Designing a small helical binder for a YafQ family toxin

The surface this binder covers takes in the first strand of its target, parts of two helices and the loops around them, a mix of oily and charged side chains. The target is a YafQ family toxin from a type II toxin-antitoxin system in Cupriavidus, and the 78-residue minibinder meets it with its second and third helices.

Target sequence: MRMIEPTSQFRRDYKRELKGPYRLALQGQENELSAIIELLACDEALPARCRDHGLGGALRDCRDCHVRPDLLLIYRKPDAGTLQLIRLGSHSELGF

Starting binder sequence: QQEKEKEELKKSLKALKRFAKKMKNKGKLTKAQEELIEIVLEQFENLMENSKADDEEDELMFELSKRYVKRVKKEVAQ

A model of the two together, with the target as the first chain:
Amino acid sequence: MRMIEPTSQFRRDYKRELKGPYRLALQGQENELSAIIELLACDEALPARCRDHGLGGALRDCRDCHVRPDLLLIYRKPDAGTLQLIRLGSHSELGF
Amino acid sequence: QQEKEKEELKKSLKALKRFAKKMKNKGKLTKAQEELIEIVLEQFENLMENSKADDEEDELMFELSKRYVKRVKKEVAQ
Repeated sequence: MRMIEPTSQFRRDYKRELKGPYRLALQGQENELSAIIELLACDEALPARCRDHGLGGALRDCRDCHVRPDLLLIYRKPDAGTLQLIRLGSHSELGF
Repeated sequence: QQEKEKEELKKSLKALKRFAKKMKNKGKLTKAQEELIEIVLEQFENLMENSKADDEEDELMFELSKRYVKRVKKEVAQ
């Protein structure tokens, strides 16, 4: 299992999304975000619906997966023991 | 709220420590399992020490701690 390192921007994104339309995916026991992060931290496969994939350009070390169809988690695994949480938000919010 | 989740995490981490000591004394804990337990303890004991009441991100980390503790116990029990 990896140590989880939220970035400052992820923390701001998370607080914003708690006030947004997808807040139920982020709150409570067994919420969708926590379930996905656990799978990533344990290097387990994500459900196909998450459409987990690599990014390019400035984000080439990052991956995108879908917590909900329009709620994206941007993350990276910079080494074998770390999971970094980079961004959380809609396509529009993240500029996609 | 966050104080309640801190108390729940504290109880969960204490239970994990007792579980690990019990299994180690019985010779039922591999080196890899000991290292996993140490990673979980390190991550979430630091959370308890550094947590602020106004940091909503800590609620996510508290939920993740519950998932990690549950997973580790399940893996060792197999």

All structures and binding outcomes here are predicted by computer, and none is measured in the lab. Each design makes one or more replacements in the binder and is compared with the baseline, the best design up to that point.

1. Problem: What happens with Met61 to Tyr, Arg67 to Asp and Tyr68 to Arg, all in helix 3? Solution: The modelled interaction gets weaker, and the binder has no reliable placement. In the baseline, Met61 and Tyr68 rest on target Ile4, while Arg67 forms a salt bridge with target Glu38. Aspartate would repel that glutamate, though three simultaneous replacements leave the cause open.

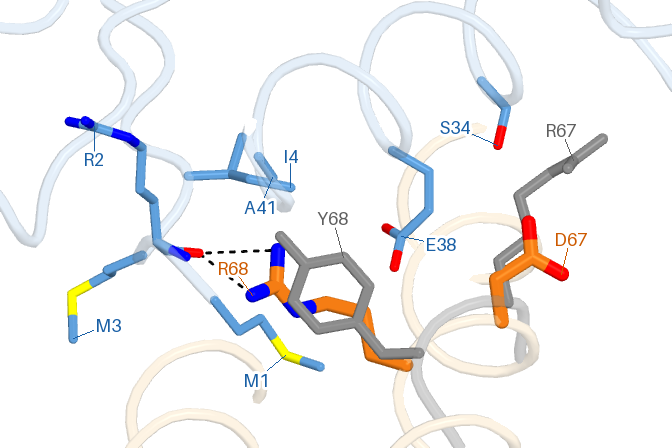
Tyr68 to Arg and Arg67 to Asp near target Met1, Ile4 and Glu38, with old side chains gray, new ones orange and target residues blue. Throughout, dashed lines are the polar contacts of just the one model drawn; only those that persist from model to model count as bonds in the text.

2. Problem: What does Arg71 to Glu do, farther along helix 3? Solution: The modelled interaction gets much weaker. Binder Arg71 forms salt bridges with target Glu38 and Glu44 and lies against target Cys42. The new design has no dependable pose, probably because it puts a negative charge beside two others.

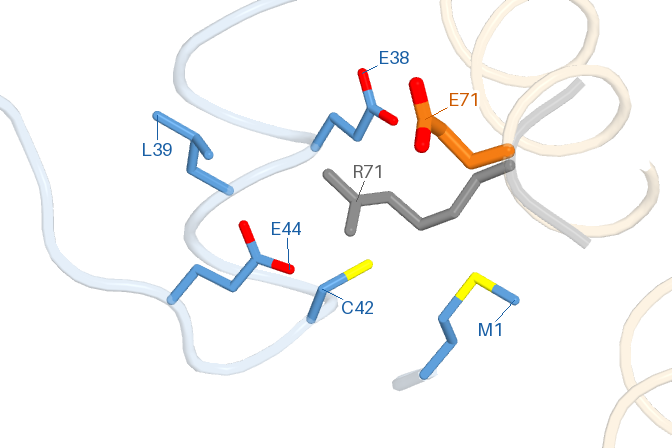
Arg71 to Glu, laid onto the earlier pose, near target Glu38, Cys42 and Glu44.

3. Problem: How does Arg67 to Asn fare? Solution: It weakens the modelled interaction and leaves the pose uncertain. The arginine lies across target Ser34 and Ala35 and pairs with target Glu38. Asparagine is shorter and neutral, so the lost reach and charge are likely causes.

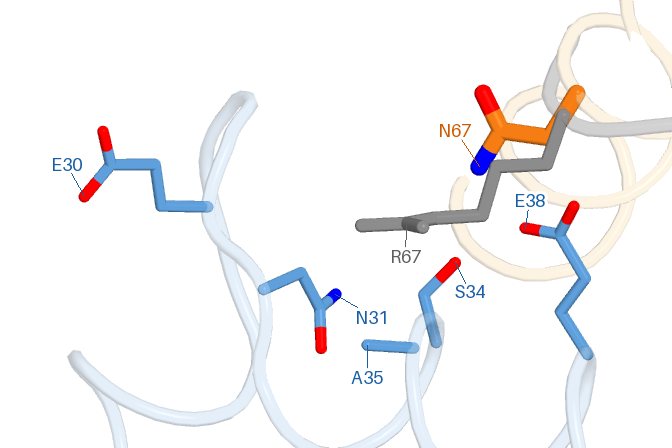
Arg67 to Asn near target Ser34, Ala35 and Glu38.

4. Problem: What follows from Leu60 to Thr in helix 3? Solution: The modelled interaction becomes far weaker, with no trustworthy pose. The leucine sits in a hydrophobic patch formed by target Phe10, Tyr14, Leu33 and Ile37. Smaller, more polar threonine presumably fills it poorly.

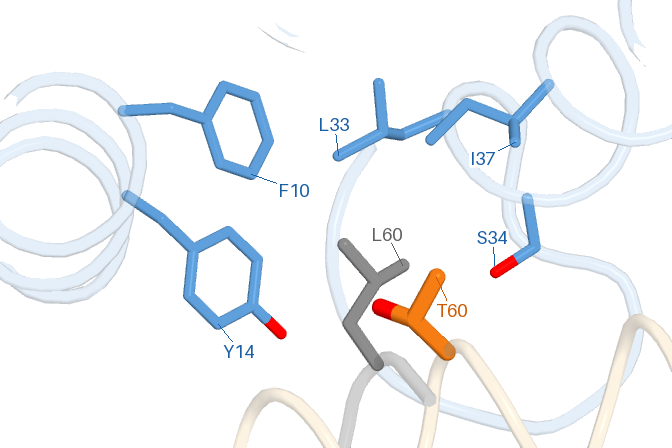
Leu60 to Thr, laid onto the earlier pose, near target Phe10, Tyr14, Leu33 and Ile37.

5. Problem: What about Ile39 to Trp in helix 2, Asp55 to Gly in a loop and Tyr68 to Gln? Solution: Together they make the modelled interaction much weaker, and the binder's placement is unclear. Ile39 and Asp55 only graze the target in the baseline. Tyr68 covers target Met1, Ile4 and Ala41 and hydrogen bonds to the backbone of target Arg2, but its share of the loss cannot be isolated.

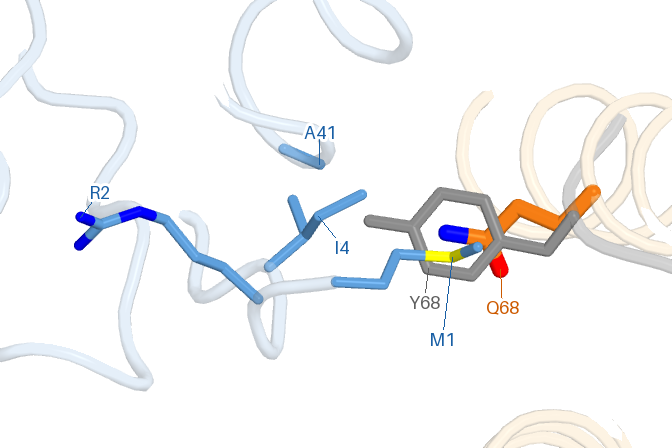
Tyr68 to Gln near target Met1, Arg2, Ile4 and Ala41.

6. Problem: How do Glu57 to Gln, Tyr68 to Arg and Arg71 to Phe work together in helix 3? Solution: The modelled interaction gets weaker. Gln57 still touches target Arg11 but loses the salt bridge, and Phe71 makes no lasting contact. The new Arg68 pairs with target Glu38, while binder Arg67 gives up that partner and hydrogen bonds to the backbone of target Gln29. One new charge pair apparently cannot make up for those lost.

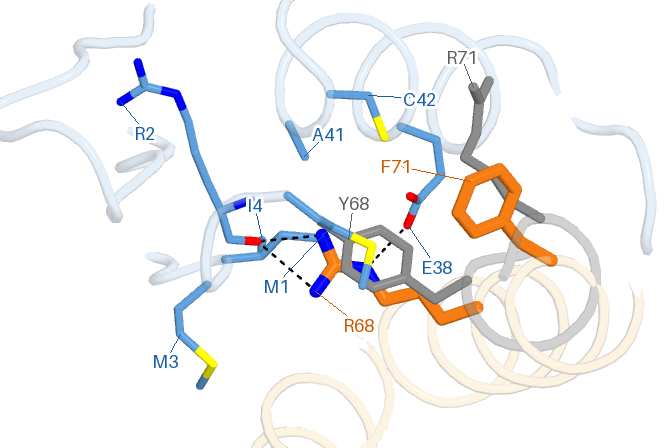
Tyr68 to Arg and Arg71 to Phe near target Met1, Ile4, Glu38 and Cys42.

7. Problem: What is the effect of Tyr68 to Leu? Solution: The modelled interaction gets stronger, and this design becomes the baseline. Leucine stays on target Met1 but drops the tyrosine's other contacts, including its hydrogen bond. Binder Met61 and Leu64 also leave target Ile4. A smaller hydrophobic side chain may let the helix settle more comfortably, though the contacts alone do not explain the gain.

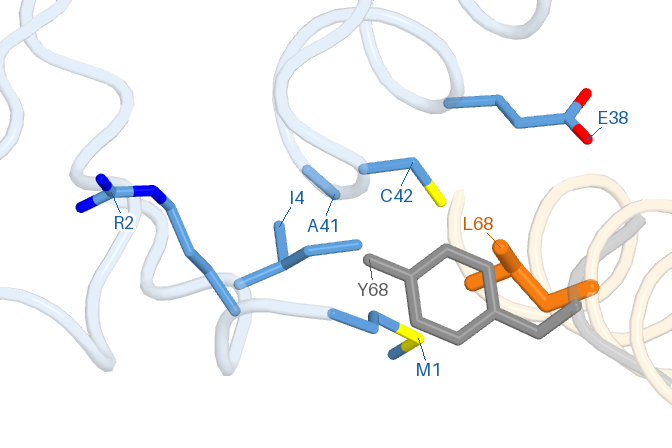
Tyr68 to Leu near target Met1, Ile4 and Glu38.

8. Problem: What does Leu36 to Ser do in helix 2? Solution: It strengthens the modelled interaction, so Ser36 joins Leu68 in the baseline. Leucine presses against target Met1, whereas serine only brushes it. Bulk seems unnecessary here, but no new contact accounts for the improvement.

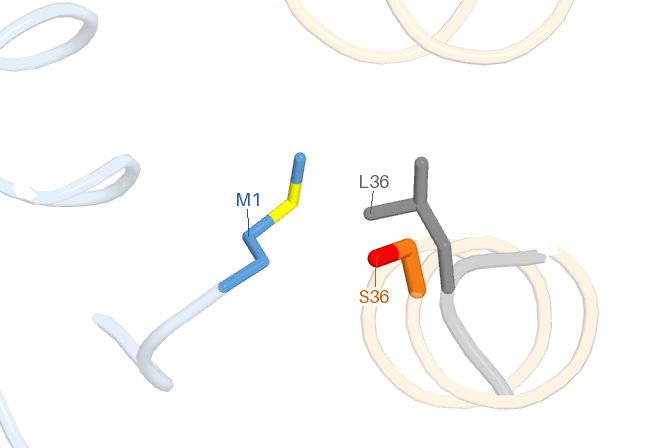
Leu36 to Ser beside target Met1.

9. Problem: How does the binder respond to Ile39 to Phe? Solution: The modelled interaction gets weaker. In this baseline the isoleucine lies against target Met1 and Met3, and phenylalanine touches the same pair. Both are hydrophobic, so the larger, rigid ring may simply fit less well.

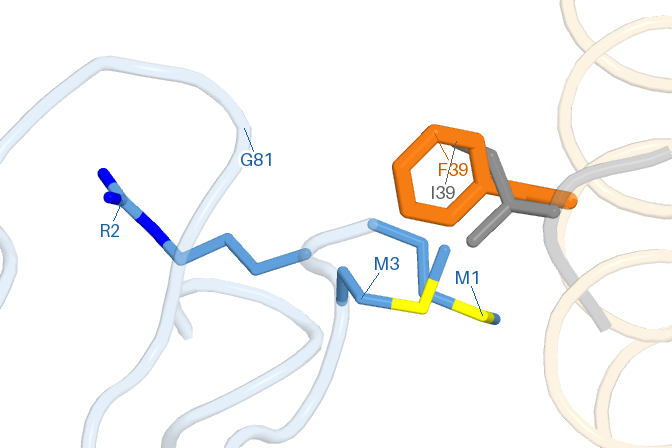
Ile39 to Phe near target Met1 and Met3.

10. Problem: What comes of Glu56 to Gln, Glu59 to Phe and Leu68 to Asn, all in helix 3? Solution: The modelled interaction weakens sharply, and the binder shifts. Gln56 loosens its contact with target Leu18, and Phe59 only skims the target. Asn68 trades target Met1 and Glu38 for Met3 and a hydrogen bond to the Ile4 backbone. Binder Ile39 and Val40 leave target Met1, while binder Glu57 gains a salt bridge with target Lys19. The new polar contacts may be poor compensation for the lost packing.

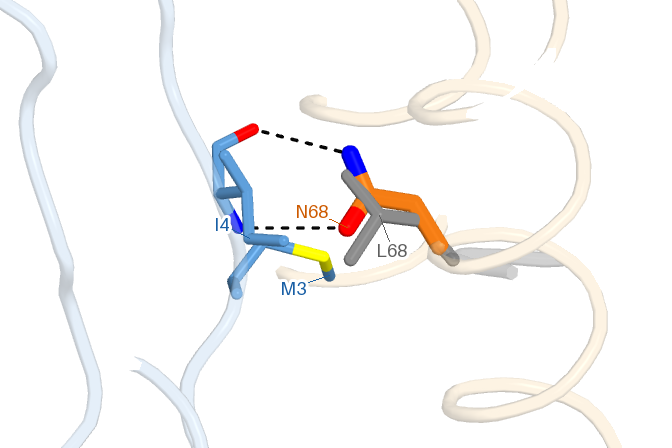
Leu68 to Asn near target Met3 and Ile4, with the old binder laid onto the new pose.

11. Problem: What happens with Arg67 to Ser? Solution: The modelled interaction gets much weaker. Serine hydrogen bonds to target Glu38, and binder Met61 regains target Ile4, but the salt bridge and the packing on target Ser34 and Ala35 are gone. As with asparagine, a short neutral side chain seems unable to do the arginine's job.

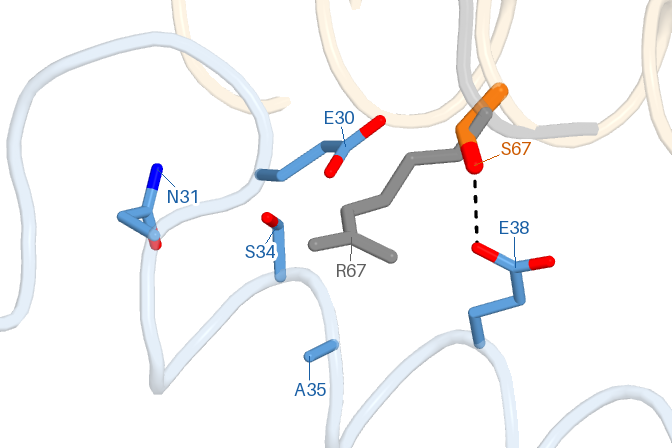
Arg67 to Ser near target Ser34, Ala35 and Glu38.

12. Problem: What results from Leu47 to Phe in helix 2, with Glu63 to Val and Leu64 to Ile in helix 3? Solution: The modelled interaction gets stronger, and all three enter the baseline. Position 47 has no persistent target contact either way. Val63 stays against target Gln29 but loses the hydrogen bond to the backbone of target Glu30, and Ile64 keeps target Ser34 and Ile37. Removing a negative charge near that glutamate could help, but no single replacement can be credited.

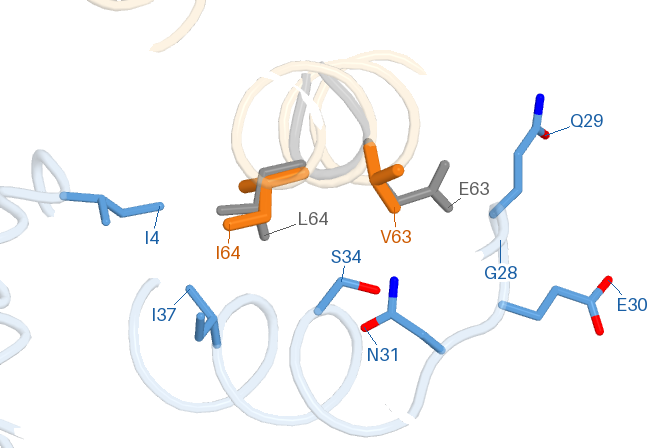
Glu63 to Val and Leu64 to Ile near target Gln29, Glu30, Ser34 and Ile37.

13. Problem: How do Ile39 to Gln, Asp55 to Tyr and Arg67 to Val fare together? Solution: The modelled interaction is far weaker, and no pose can be trusted. In the baseline, Ile39 rests on target Met3, Asp55 has no regular partner and Arg67 pairs with target Glu38. Losing the arginine is a plausible cause given designs 3 and 11, although the other replacements may contribute.

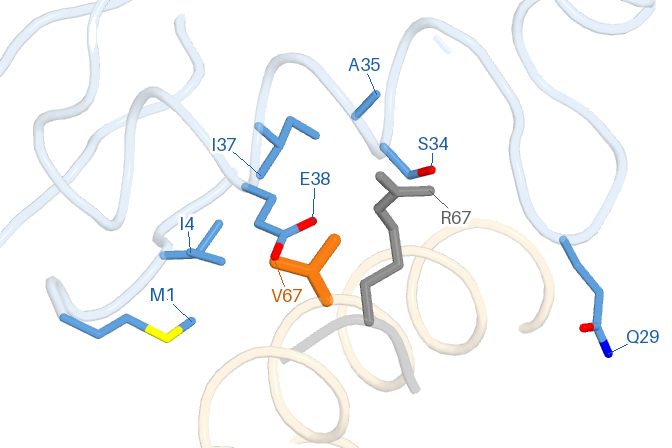
Arg67 to Val near target Ser34, Ala35 and Glu38.

14. Problem: What does Ile39 to Val do? Solution: The modelled interaction stays about the same, and the baseline keeps isoleucine. Valine preserves the contact with target Met3 and also touches target Met1. Taken with the phenylalanine result, this suggests that a compact, branched hydrophobic side chain suits the spot.

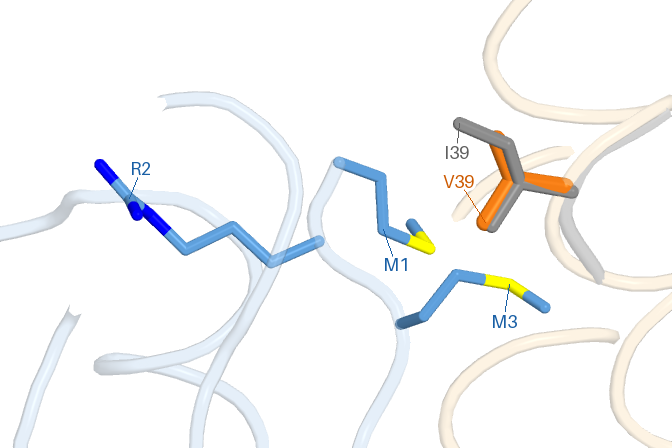
Ile39 to Val near target Met1 and Met3.

15. Problem: What is the effect of Asp54 to Glu, in the loop before helix 3? Solution: The modelled interaction is essentially unchanged, and the replacement is not kept. Neither side chain holds a contact with the target, and the charge is the same.

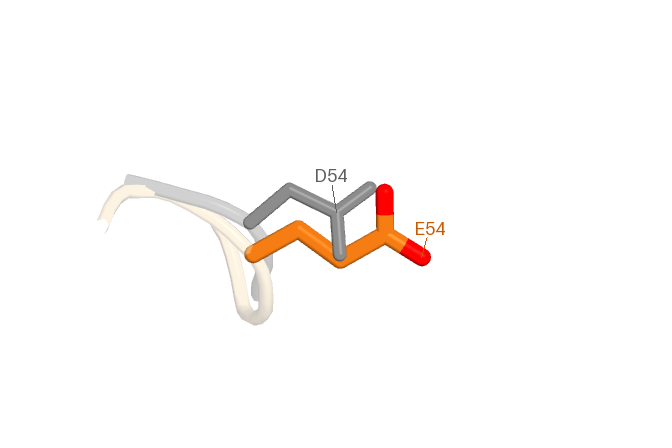
Asp54 to Glu, with no target residue close enough to draw.

16. Problem: What happens with Glu3 to Arg in helix 1? Solution: The modelled interaction holds about level, so the baseline stands. Neither residue engages the target, which probably explains why this charge reversal matters so much less than the one at binder position 71.

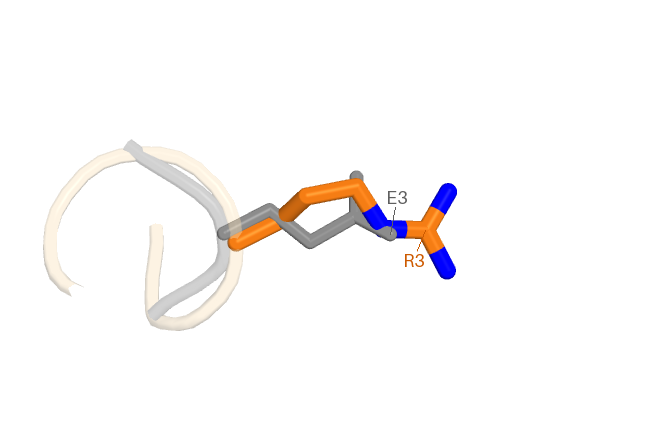
Glu3 to Arg, with no target residue near enough to show.

17. Problem: What follows from Gln43 to Leu in helix 2, with Lys66 to Tyr and Ala77 to Ser in helix 3? Solution: The modelled interaction gets much weaker. Leu43 still lies on target Met3 and Ile4 but cannot make the glutamine's hydrogen bond to the Ile4 backbone. Tyr66 keeps target Gln29, and position 77 remains out of contact. Binder Glu57, Leu60 and Leu68 lose target Tyr14, Ile37 and Glu38, respectively. The missing hydrogen bond is only one possible cause.

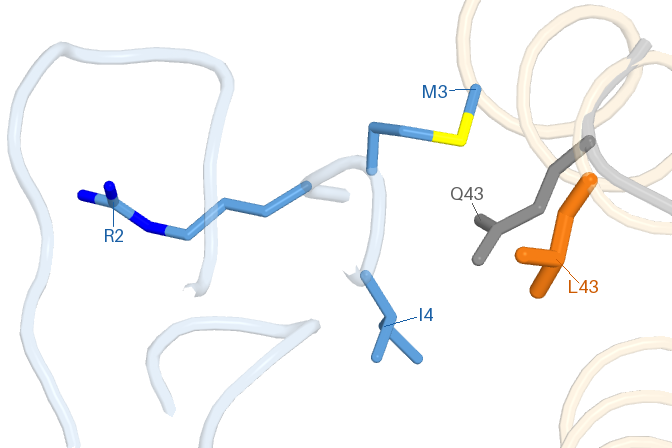
Gln43 to Leu near target Met3 and Ile4.

18. Problem: What does Gln43 to Tyr do by itself? Solution: It greatly weakens the modelled interaction. Tyrosine keeps both the packing and the hydrogen bond to the backbone of target Ile4, yet binder Glu57 again loses target Tyr14, and binder Leu60 loses target Ile37. The hydrogen bond alone appears insufficient. Glutamine's slim shape may let helix 3 seat properly in a way that neither leucine nor tyrosine does.

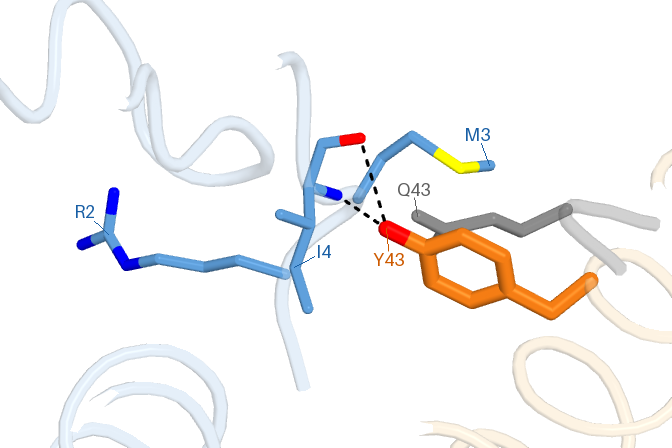
Gln43 to Tyr near target Met3 and Ile4.

The best overall is design 12, which carries Leu36 to Ser, Leu47 to Phe, Glu63 to Val, Leu64 to Ile and Tyr68 to Leu. Its modelled interaction is far stronger than that of the starting binder, and its interface is predicted with confidence.

Final binder sequence: QQEKEKEELKKSLKALKRFAKKMKNKGKLTKAQEESIEIVLEQFENFMENSKADDEEDELMFVISKRLVKRVKKEVAQ

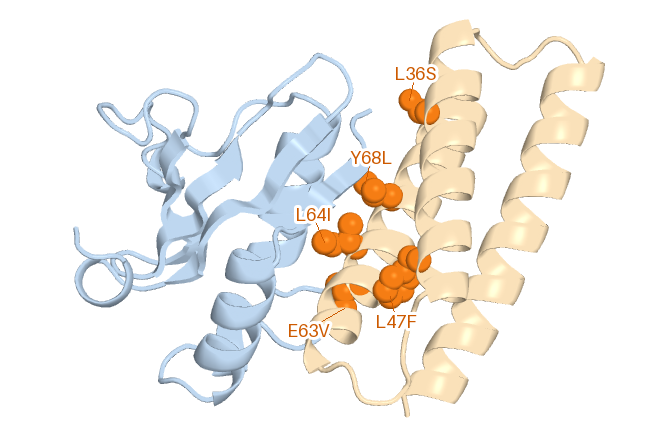
The final complex, with the target pale blue, the binder pale orange and side chains that differ from the start as orange spheres.

So what does this target want from a binder? The predictions favor a leucine at binder position 60 to fill the patch around target Phe10, Tyr14, Leu33 and Ile37. They favor long, positive side chains at binder positions 67 and 71, where both arginines pair with target Glu38 and the second also reaches target Glu44. Against the target's first strand, they favor glutamine at binder position 43, bonded to the backbone.

Around these anchors, the predictions prefer modest side chains on the binder: serine at 36, isoleucine or valine at 39, and leucine at 68. Val63 and Ile64 contact the target too, but they are supported only as a set with Phe47. The replacements to avoid are a negative charge at 71, short neutral residues at 67, a small polar residue at 60, and aromatic rings at 39 or 43.